The surface that this nanobody (VHH) covered was a mostly helical patch on a nucleotidyltransferase from the Parcubacteria group, with aromatic and aliphatic side chains set among polar ones. Nothing was measured in the lab: the structures were computed, and each mutation's effect was judged from the predicted interface.

Target sequence: MGPDKNKDDTAYLRLMLDAFAKIRAFTEGMSYEDFSVDSKSQSAVIMQLEVVGELAKKVPDSIKISIDIPWKQMAGLRDVVAHDYFSIDLPTIWYTLKNNVPAAALRIKEYLE

Starting nanobody: QVQLQESGGGLVQAGGSLRLSCAASGSIVSKYVMGWYRQAPGKQRELVAHSPPLMWDNYADSVKGRFTISRDNAKNTVYLQMNSLKPEDTAVYYCNALRYQPGDSTDEYWGQGTQVTVSS

The predicted pose of the binder on its target:
């Protein structure tokens, strides 16, 4: 009873890192102008942000205490994407991909090492 | 054009708190990435916090857990709550608003700054 939960809990973190890595791969070599007119890349990135939000909800509080990233705001992405998909602001998403995604990924990597 | 006006700076003892405000003259807080930067004498301007709308916020490592950025869209104002202040937080604090534009340009505004001085 219980020891397998710890493996499952760190699995969510690795899945979050996978989602961040996909976002980077999908936008590699792009400028904002390239992204702003590429609906395929936009949809792929938005889906991965939704995945991140869903995974953030599943990480246990005991682990969240050890990783200083904004868990509540990240978990809220699932609801934003589900309700406001067609009104999502591309400039804001692009800013987040270049600045906030790498910062969050680094904190998770540090915990797992 | 948009103007950003910071207020709330001043002199405070170490361990104290301040809340900075940044009022925008245009209706931009709900659309722009709002941020706070600071510059100490002889140092480069550095990011303190930034907040993309509807996404998540990010903070410099030196201020995590002590500072909180927030926004009030109805008042078109962004705030920086600064707790547990240290002498090394002494700097001029600047409000910033940024939005990417087509053609790889950015629409960016800076306030004039407000001085924060933390005495030991």
């Amino acid at each position: 009873m219980g020891p397998d939960k710890n493996k499952d809990d760190t699995a969510y973190l690795r899945l979050m890192l996978d989602a961040f890595a996909k976002i980077r791969a999908f936008t590699e070599g792009m400028s904002y102008e390239d992204f702003s007119v590429d609906s395929k890349s936009q949809s792929a990135v938005i889906m991965q942000l939704e995945v991140v939000g869903e995974l953030a909800k599943k990480v246990p509080d005991s682990i969240k205490i050890s990783i200083d990233i904004p868990w509540k705001q990240m978990a809220g992405l699932r609801d934003v994407v589900a309700h406001d998909y067609f009104s999502i602001d591309l400039p804001t998403i692009w800013y987040t991909l270049k600045n906030n995604v790498p910062a969050a990924a680094l904190r998770i990597k540090e915990y797992l090492e | 054009q948009v103007q950003l006006q910071e207020s709330g700076g001043g002199l405070v003892q170490a361990g104290g708190s301040l809340r900075l405000s940044c009022a925008a003259s245009g209706s931009i807080v709900s659309k722009y990435v709002m941020g706070w930067y600071r510059q100490a004498p002889g140092k480069q301007r550095e990011l303190v916090a930034h907040s993309p709308p509807l996404m998540w916020d990010n903070y410099a490592d030196s201020v995590k857990g002590r500072f909180t950025i927030s926004r009030d869209n109805a008042k078109n104002t962004v705030y920086l709550q600064m707790n547990s202040l240290k002498p090394e937080d002494t700097a001029v604090y600047y409000c910033n608003a940024l939005r990417y534009q087509p053609g790889d340009s950015t629409d960016e505004y800076w306030g004039q700054g407000t001085q924060v001085t933390v005495s030991s």

Residues were numbered sequentially along each chain, without an antibody numbering scheme. In the starting model, the binder's V33, H50, P52 and L98 gathered around target Y95. Binder M55 and W56 lay against a largely nonpolar area that included target L49 and L77, while CDR3 reached target Y32, D89, P91 and W94. Each mutant was built on, and compared with, the best design so far, called the reference.

The L98Q/Y100I mutant was predicted to outperform the reference, at this point the starting nanobody. Both positions lay in CDR3. Binder Q98 packed against target Y95, as the leucine had. Binder I100 kept the tyrosine's contacts with target Y32, P91 and W94 but no longer reached Y95. A compact hydrophobic side chain may have suited that ring-lined spot, although neither mutation could be credited alone. Both were carried forward.

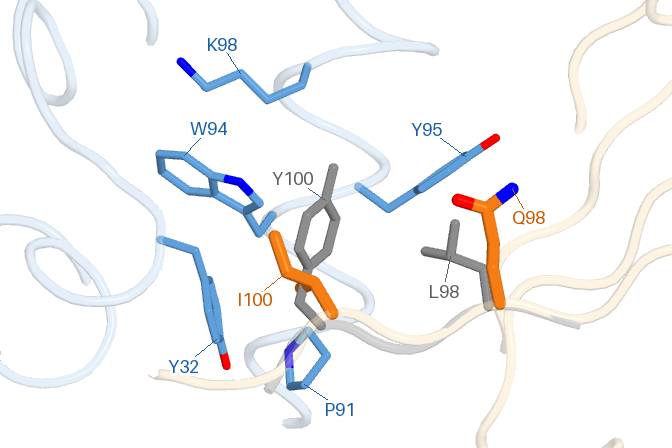
Binder L98Q and Y100I near target Y32, P91, W94 and Y95, with old side chains in gray, new ones in orange and target residues in blue. Throughout, dashed lines are the polar contacts of just the one model drawn; some don't hold up in repeat predictions, and the text doesn't count them.

What L54G did to predicted binding was strengthen it. The binder's leucine, in CDR2, had only grazed target L77 and V80, and the glycine retained a faint contact with L77. No new contact explained the gain. Glycine allows backbone angles that other residues resist, so it may have helped the loop settle. This mutant became the reference.

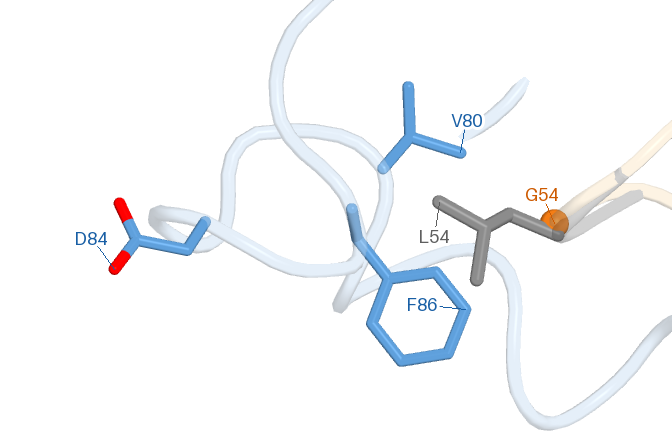
Binder L54G with target V80, D84 and F86.

Introducing H50L/P102N brought a steep decline in predicted binding. In the reference, binder H50 in CDR2 hydrogen-bonded to target Y95 and N100 and packed against Y95 and N99, whereas P102 in CDR3 only brushed target Y32. The mutant could not be placed on the target with confidence, leaving no new contacts to interpret. The histidine's more central position made it the likelier suspect, but the two effects were not separated. Neither mutation was kept.

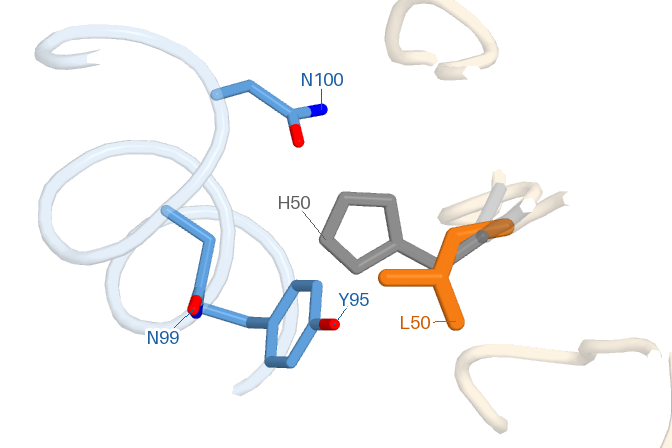
Binder H50L with target Y95, N99 and N100.

Computed scoring placed H50Y/W56K far below the reference. Again no reliable binding pose emerged. Binder W56, in CDR2, had packed against target L49, P70, Q73, M74, L77, T96, N100 and V101. A flexible, charged lysine would be a poor substitute for a broad ring on such a surface, and tyrosine added bulk at binder position 50. Either could have contributed, and both were dropped.

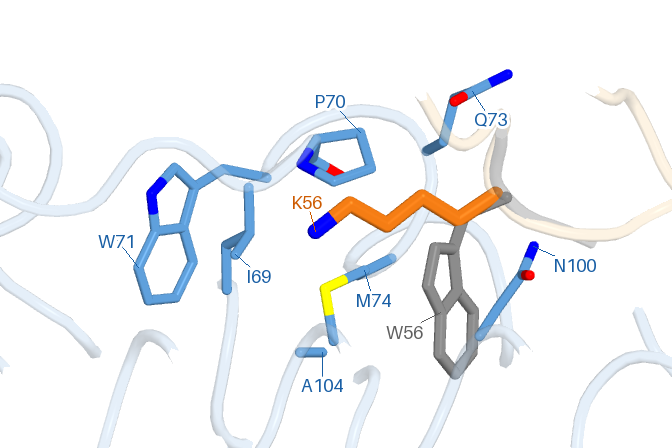
Binder W56K, laid onto the earlier design's pose, with target P70, Q73, M74 and N100.

The T106V mutant roughly matched the reference in the prediction. This CDR3 position made no lasting contact with the target as either threonine or valine. Exchanging a hydroxyl for a methyl group away from the interface apparently mattered little, and the binder kept its threonine.

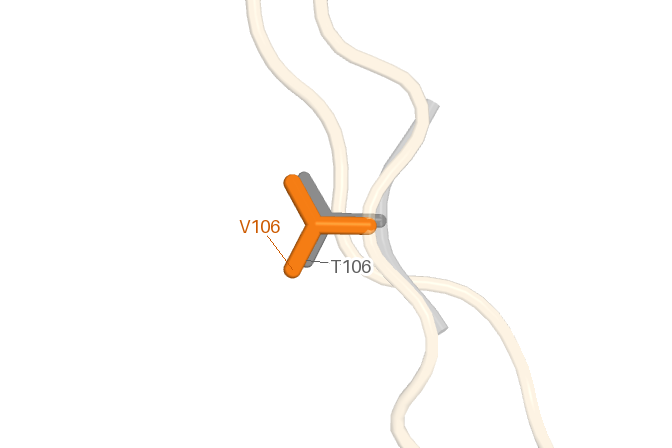
Binder T106V, with no target residue near enough to be drawn.

The effect of P52L on predicted binding was to weaken it greatly. The binder's CDR2 proline had rested on target Y95, and leucine touched T92 and T96 as well. However, binder M55 lost its packing on target L49 and picked up T92. The longer side chain, or the loss of proline's backbone constraint, may have shifted the loop at a cost that the extra contacts did not repay. Proline stayed.

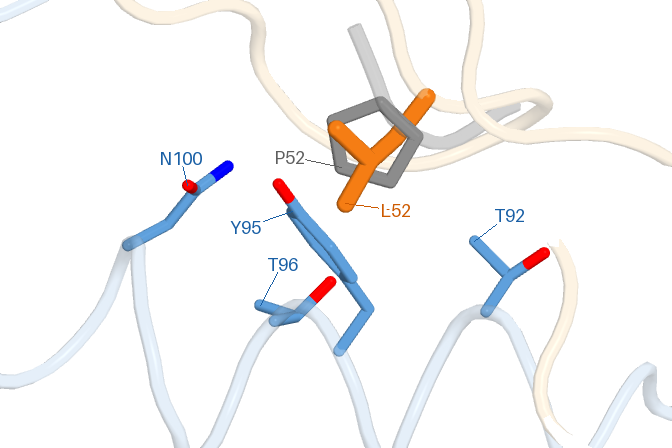
Binder P52L with target T92, Y95, T96 and N100.

Introducing D57R produced a large drop in predicted binding. Binder D57, in CDR2, had packed on target Q73 and hydrogen-bonded to it through both side chain and backbone. Arginine held no stable target contact. Binder H50 also lost its bond to target N100, and both M55 and W56 came away from target L49.

New polar contacts appeared, from binder N58 to target N100, binder K64 to target D68 and the binder's G103 backbone to target E33, but they did not compensate. The short aspartate seemed to pin the loop in place, and it was retained.

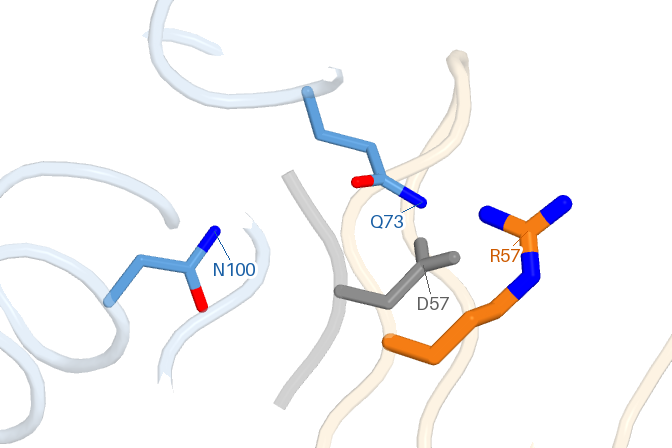
Binder D57R with target Q73 and N100.

Scored against the target, W56N was predicted to fall far below the reference. No dependable pose was found for it. This time the binder's tryptophan was changed alone, so the loss could be assigned to that position. A small polar amide presumably could not cover the surface running from target P70 and M74 to L77 and V101. The tryptophan's backbone bond to target N100 may also have depended on the ring being seated. The mutation was discarded.

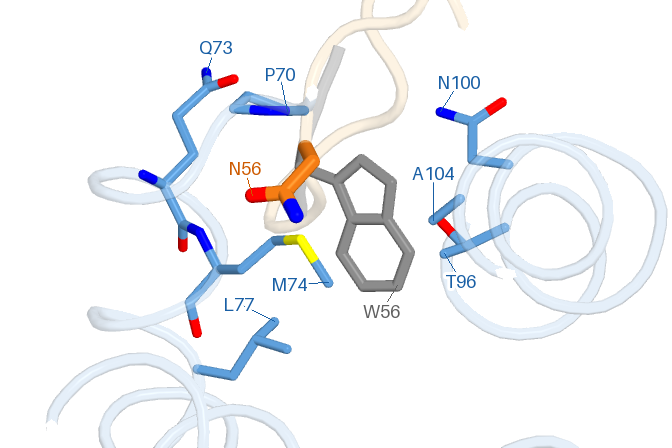
Binder W56N, laid onto the earlier design's pose, with target P70, Q73, M74, L77, T96 and N100.

The G54K/I100T mutant was predicted to underperform the reference. Where the binder's glycine had hardly met the target, K54 packed on target V80 and formed a salt bridge with D84, and binder M55 gained a contact with target I93. In CDR3, however, T100 kept only target Y32, giving up P91 and W94. Lost hydrophobic packing, lost glycine flexibility or both could have outweighed the salt bridge. Neither mutation was adopted.

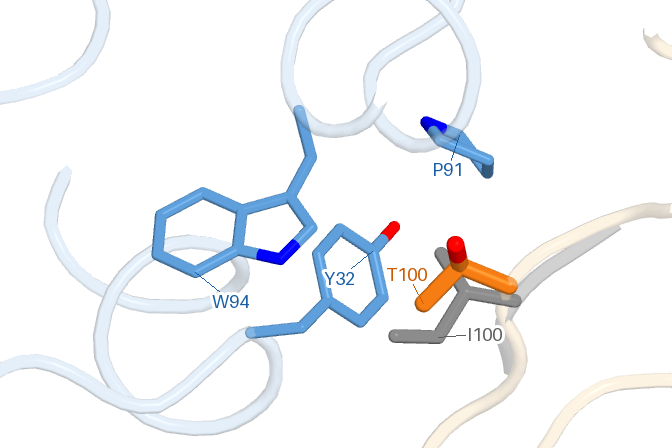
Binder I100T with target Y32, P91 and W94.

What R99Y did to modelled binding was weaken it. Binder R99, in CDR3, had formed a salt bridge with target D89 and packed on P91. Tyrosine touched both and hydrogen-bonded to D89, but a neutral hydroxyl was probably a poorer partner for the carboxylate than a positive charge. In the binder's framework, K64 also lost a hydrogen bond to the backbone of target D68. Arginine remained.

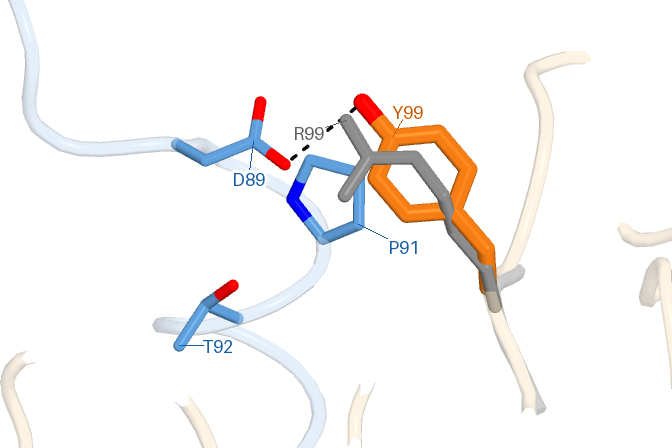
Binder R99Y with target D89, P91 and T92.

With P52N came a sharp decline in predicted binding. The binder's asparagine packed on target T92 and hydrogen-bonded to its backbone and to T96, but gave up the proline's contact with Y95. Binder H50 lost its bond to target N100, and M55 again left target L49. A polar and a nonpolar replacement had now both disturbed M55, suggesting that proline mattered for the shape of CDR2. The reference was unchanged.

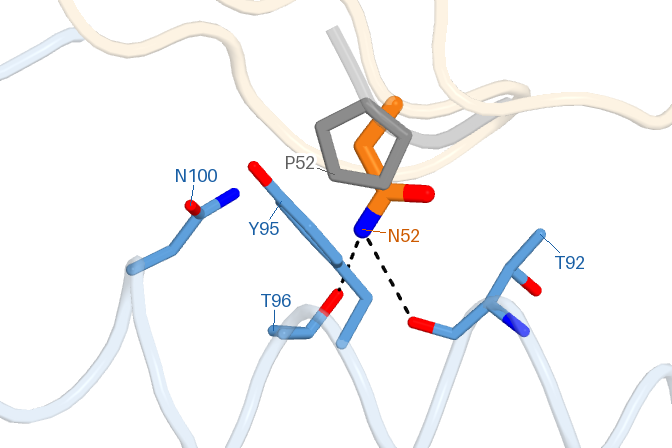
Binder P52N with target T92, Y95, T96 and N100.

Computed scoring put D57E far beneath the reference. Glutamate preserved the charge and still packed on and hydrogen-bonded to target Q73, but the binder's backbone bond to that residue disappeared. Binder H50 lost its bond to target N100, Q98 left target Y95, and M55 traded target L49 for T92. One extra methylene was apparently enough to displace the loop. Taken with D57R, this pointed to a need for short reach that charge alone could not meet, and aspartate was kept.

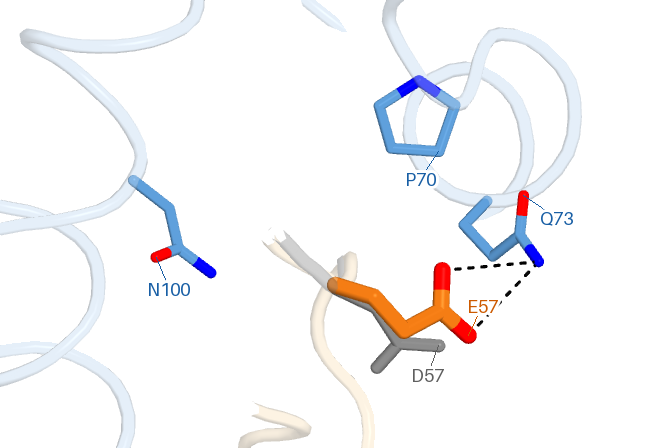
Binder D57E with target P70, Q73 and N100.

The P102H mutant was predicted to perform about as well as the reference. The binder's proline had made only glancing contact with target Y32, while histidine packed against target E33 and hydrogen-bonded to it. A bond at the edge of the interface must compete with water, which may be why it brought no clear gain. It was not carried forward.

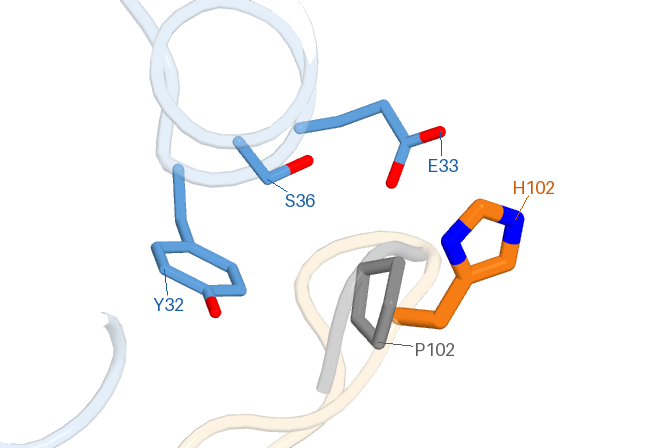
Binder P102H with target Y32, E33 and S36.

The effect of I100A was to weaken predicted binding. The binder's alanine still touched target Y32 and P91 but fell short of W94, which isoleucine had reached. Threonine had lost the same contact in the earlier double mutant, so this position seemed to need enough nonpolar bulk to meet all three residues. Isoleucine stayed.

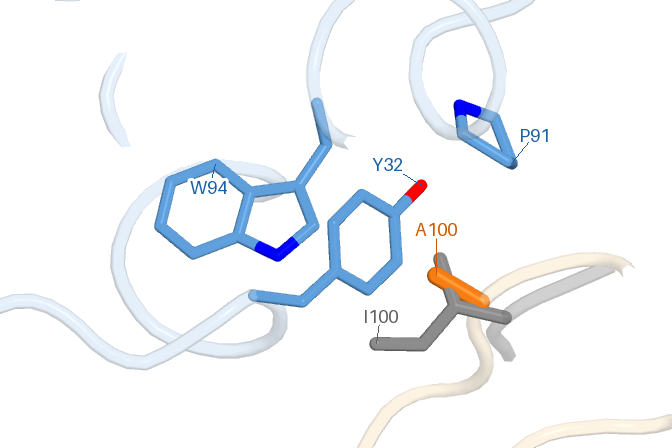
Binder I100A with target Y32, P91 and W94.

Introducing H50F led to a decline in predicted binding. The binder's phenylalanine packed against target Y95, N99 and N100 but could not make the histidine's hydrogen bonds to Y95 and N100. A slightly larger ring that offered nothing to those polar groups may have been an awkward fit. The mutation was set aside.

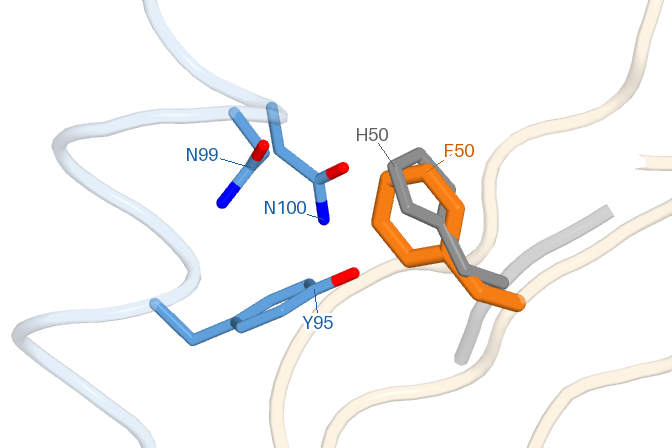
Binder H50F with target Y95, N99 and N100.

Computed scoring placed H50V above the reference. The binder's valine packed on target Y95 alone, giving up both of the histidine's hydrogen bonds and its contact with target N99. Those bonds were therefore dispensable, and their loss alone could not account for H50F. Size offered a more consistent reading: a short, branched side chain may have let the binder sit closer, whereas phenylalanine, and perhaps leucine and tyrosine in the double mutants, reached too far. This mutant became the reference.

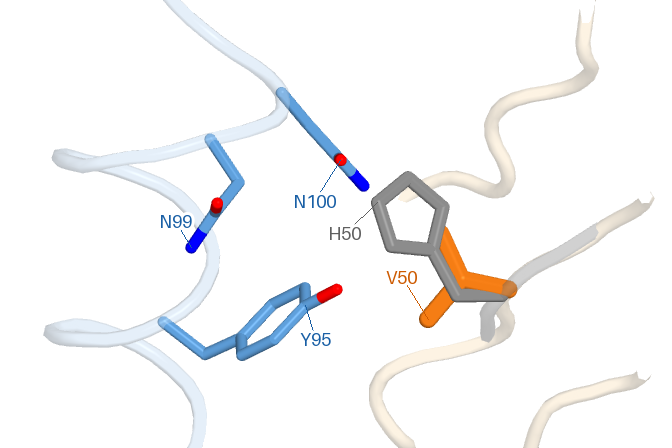
Binder H50V with target Y95, N99 and N100.

The best design overall carried H50V/L54G/L98Q/Y100I. It was predicted to bind far better than the starting nanobody, and its interface was modelled with confidence. That model also showed a salt bridge from binder D61 to target R107, and hydrogen bonds from binder D104 to target S31 and the backbone of Y32 and E33. Neither binder position had been mutated.

Final nanobody: QVQLQESGGGLVQAGGSLRLSCAASGSIVSKYVMGWYRQAPGKQRELVAVSPPGMWDNYADSVKGRFTISRDNAKNTVYLQMNSLKPEDTAVYYCNAQRIQPGDSTDEYWGQGTQVTVSS

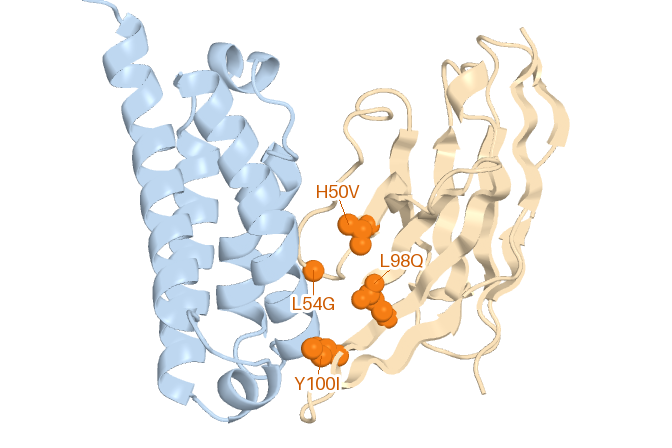
The whole final complex, with the target in pale blue, the binder in pale orange and the side chains that differ from the start as orange spheres.

Against this target, the predictions favored an interface carried by CDR2. They called for the binder's large W56 ring on the surface around target M74, L77 and V101, the short D57 bonded to target Q73, and proline at binder position 52 against target Y95. A small valine at binder position 50 and glycine at 54 were preferred to the larger originals. In CDR3, the models favored a positive R99 facing target D89 and a medium-sized hydrophobic residue at binder position 100 spanning target Y32, P91 and W94. Binder Q98 was compatible with target Y95, though its own contribution was never isolated.

The predictions argued against replacing binder P52 or W56, lengthening D57, shrinking I100, neutralizing R99 or putting phenylalanine at position 50. Every mutant that pulled binder M55 off target L49 fared far worse, and added hydrogen bonds or salt bridges were no guarantee of improvement. What the models favored most was keeping CDR2 seated, with side chains sized to the space available.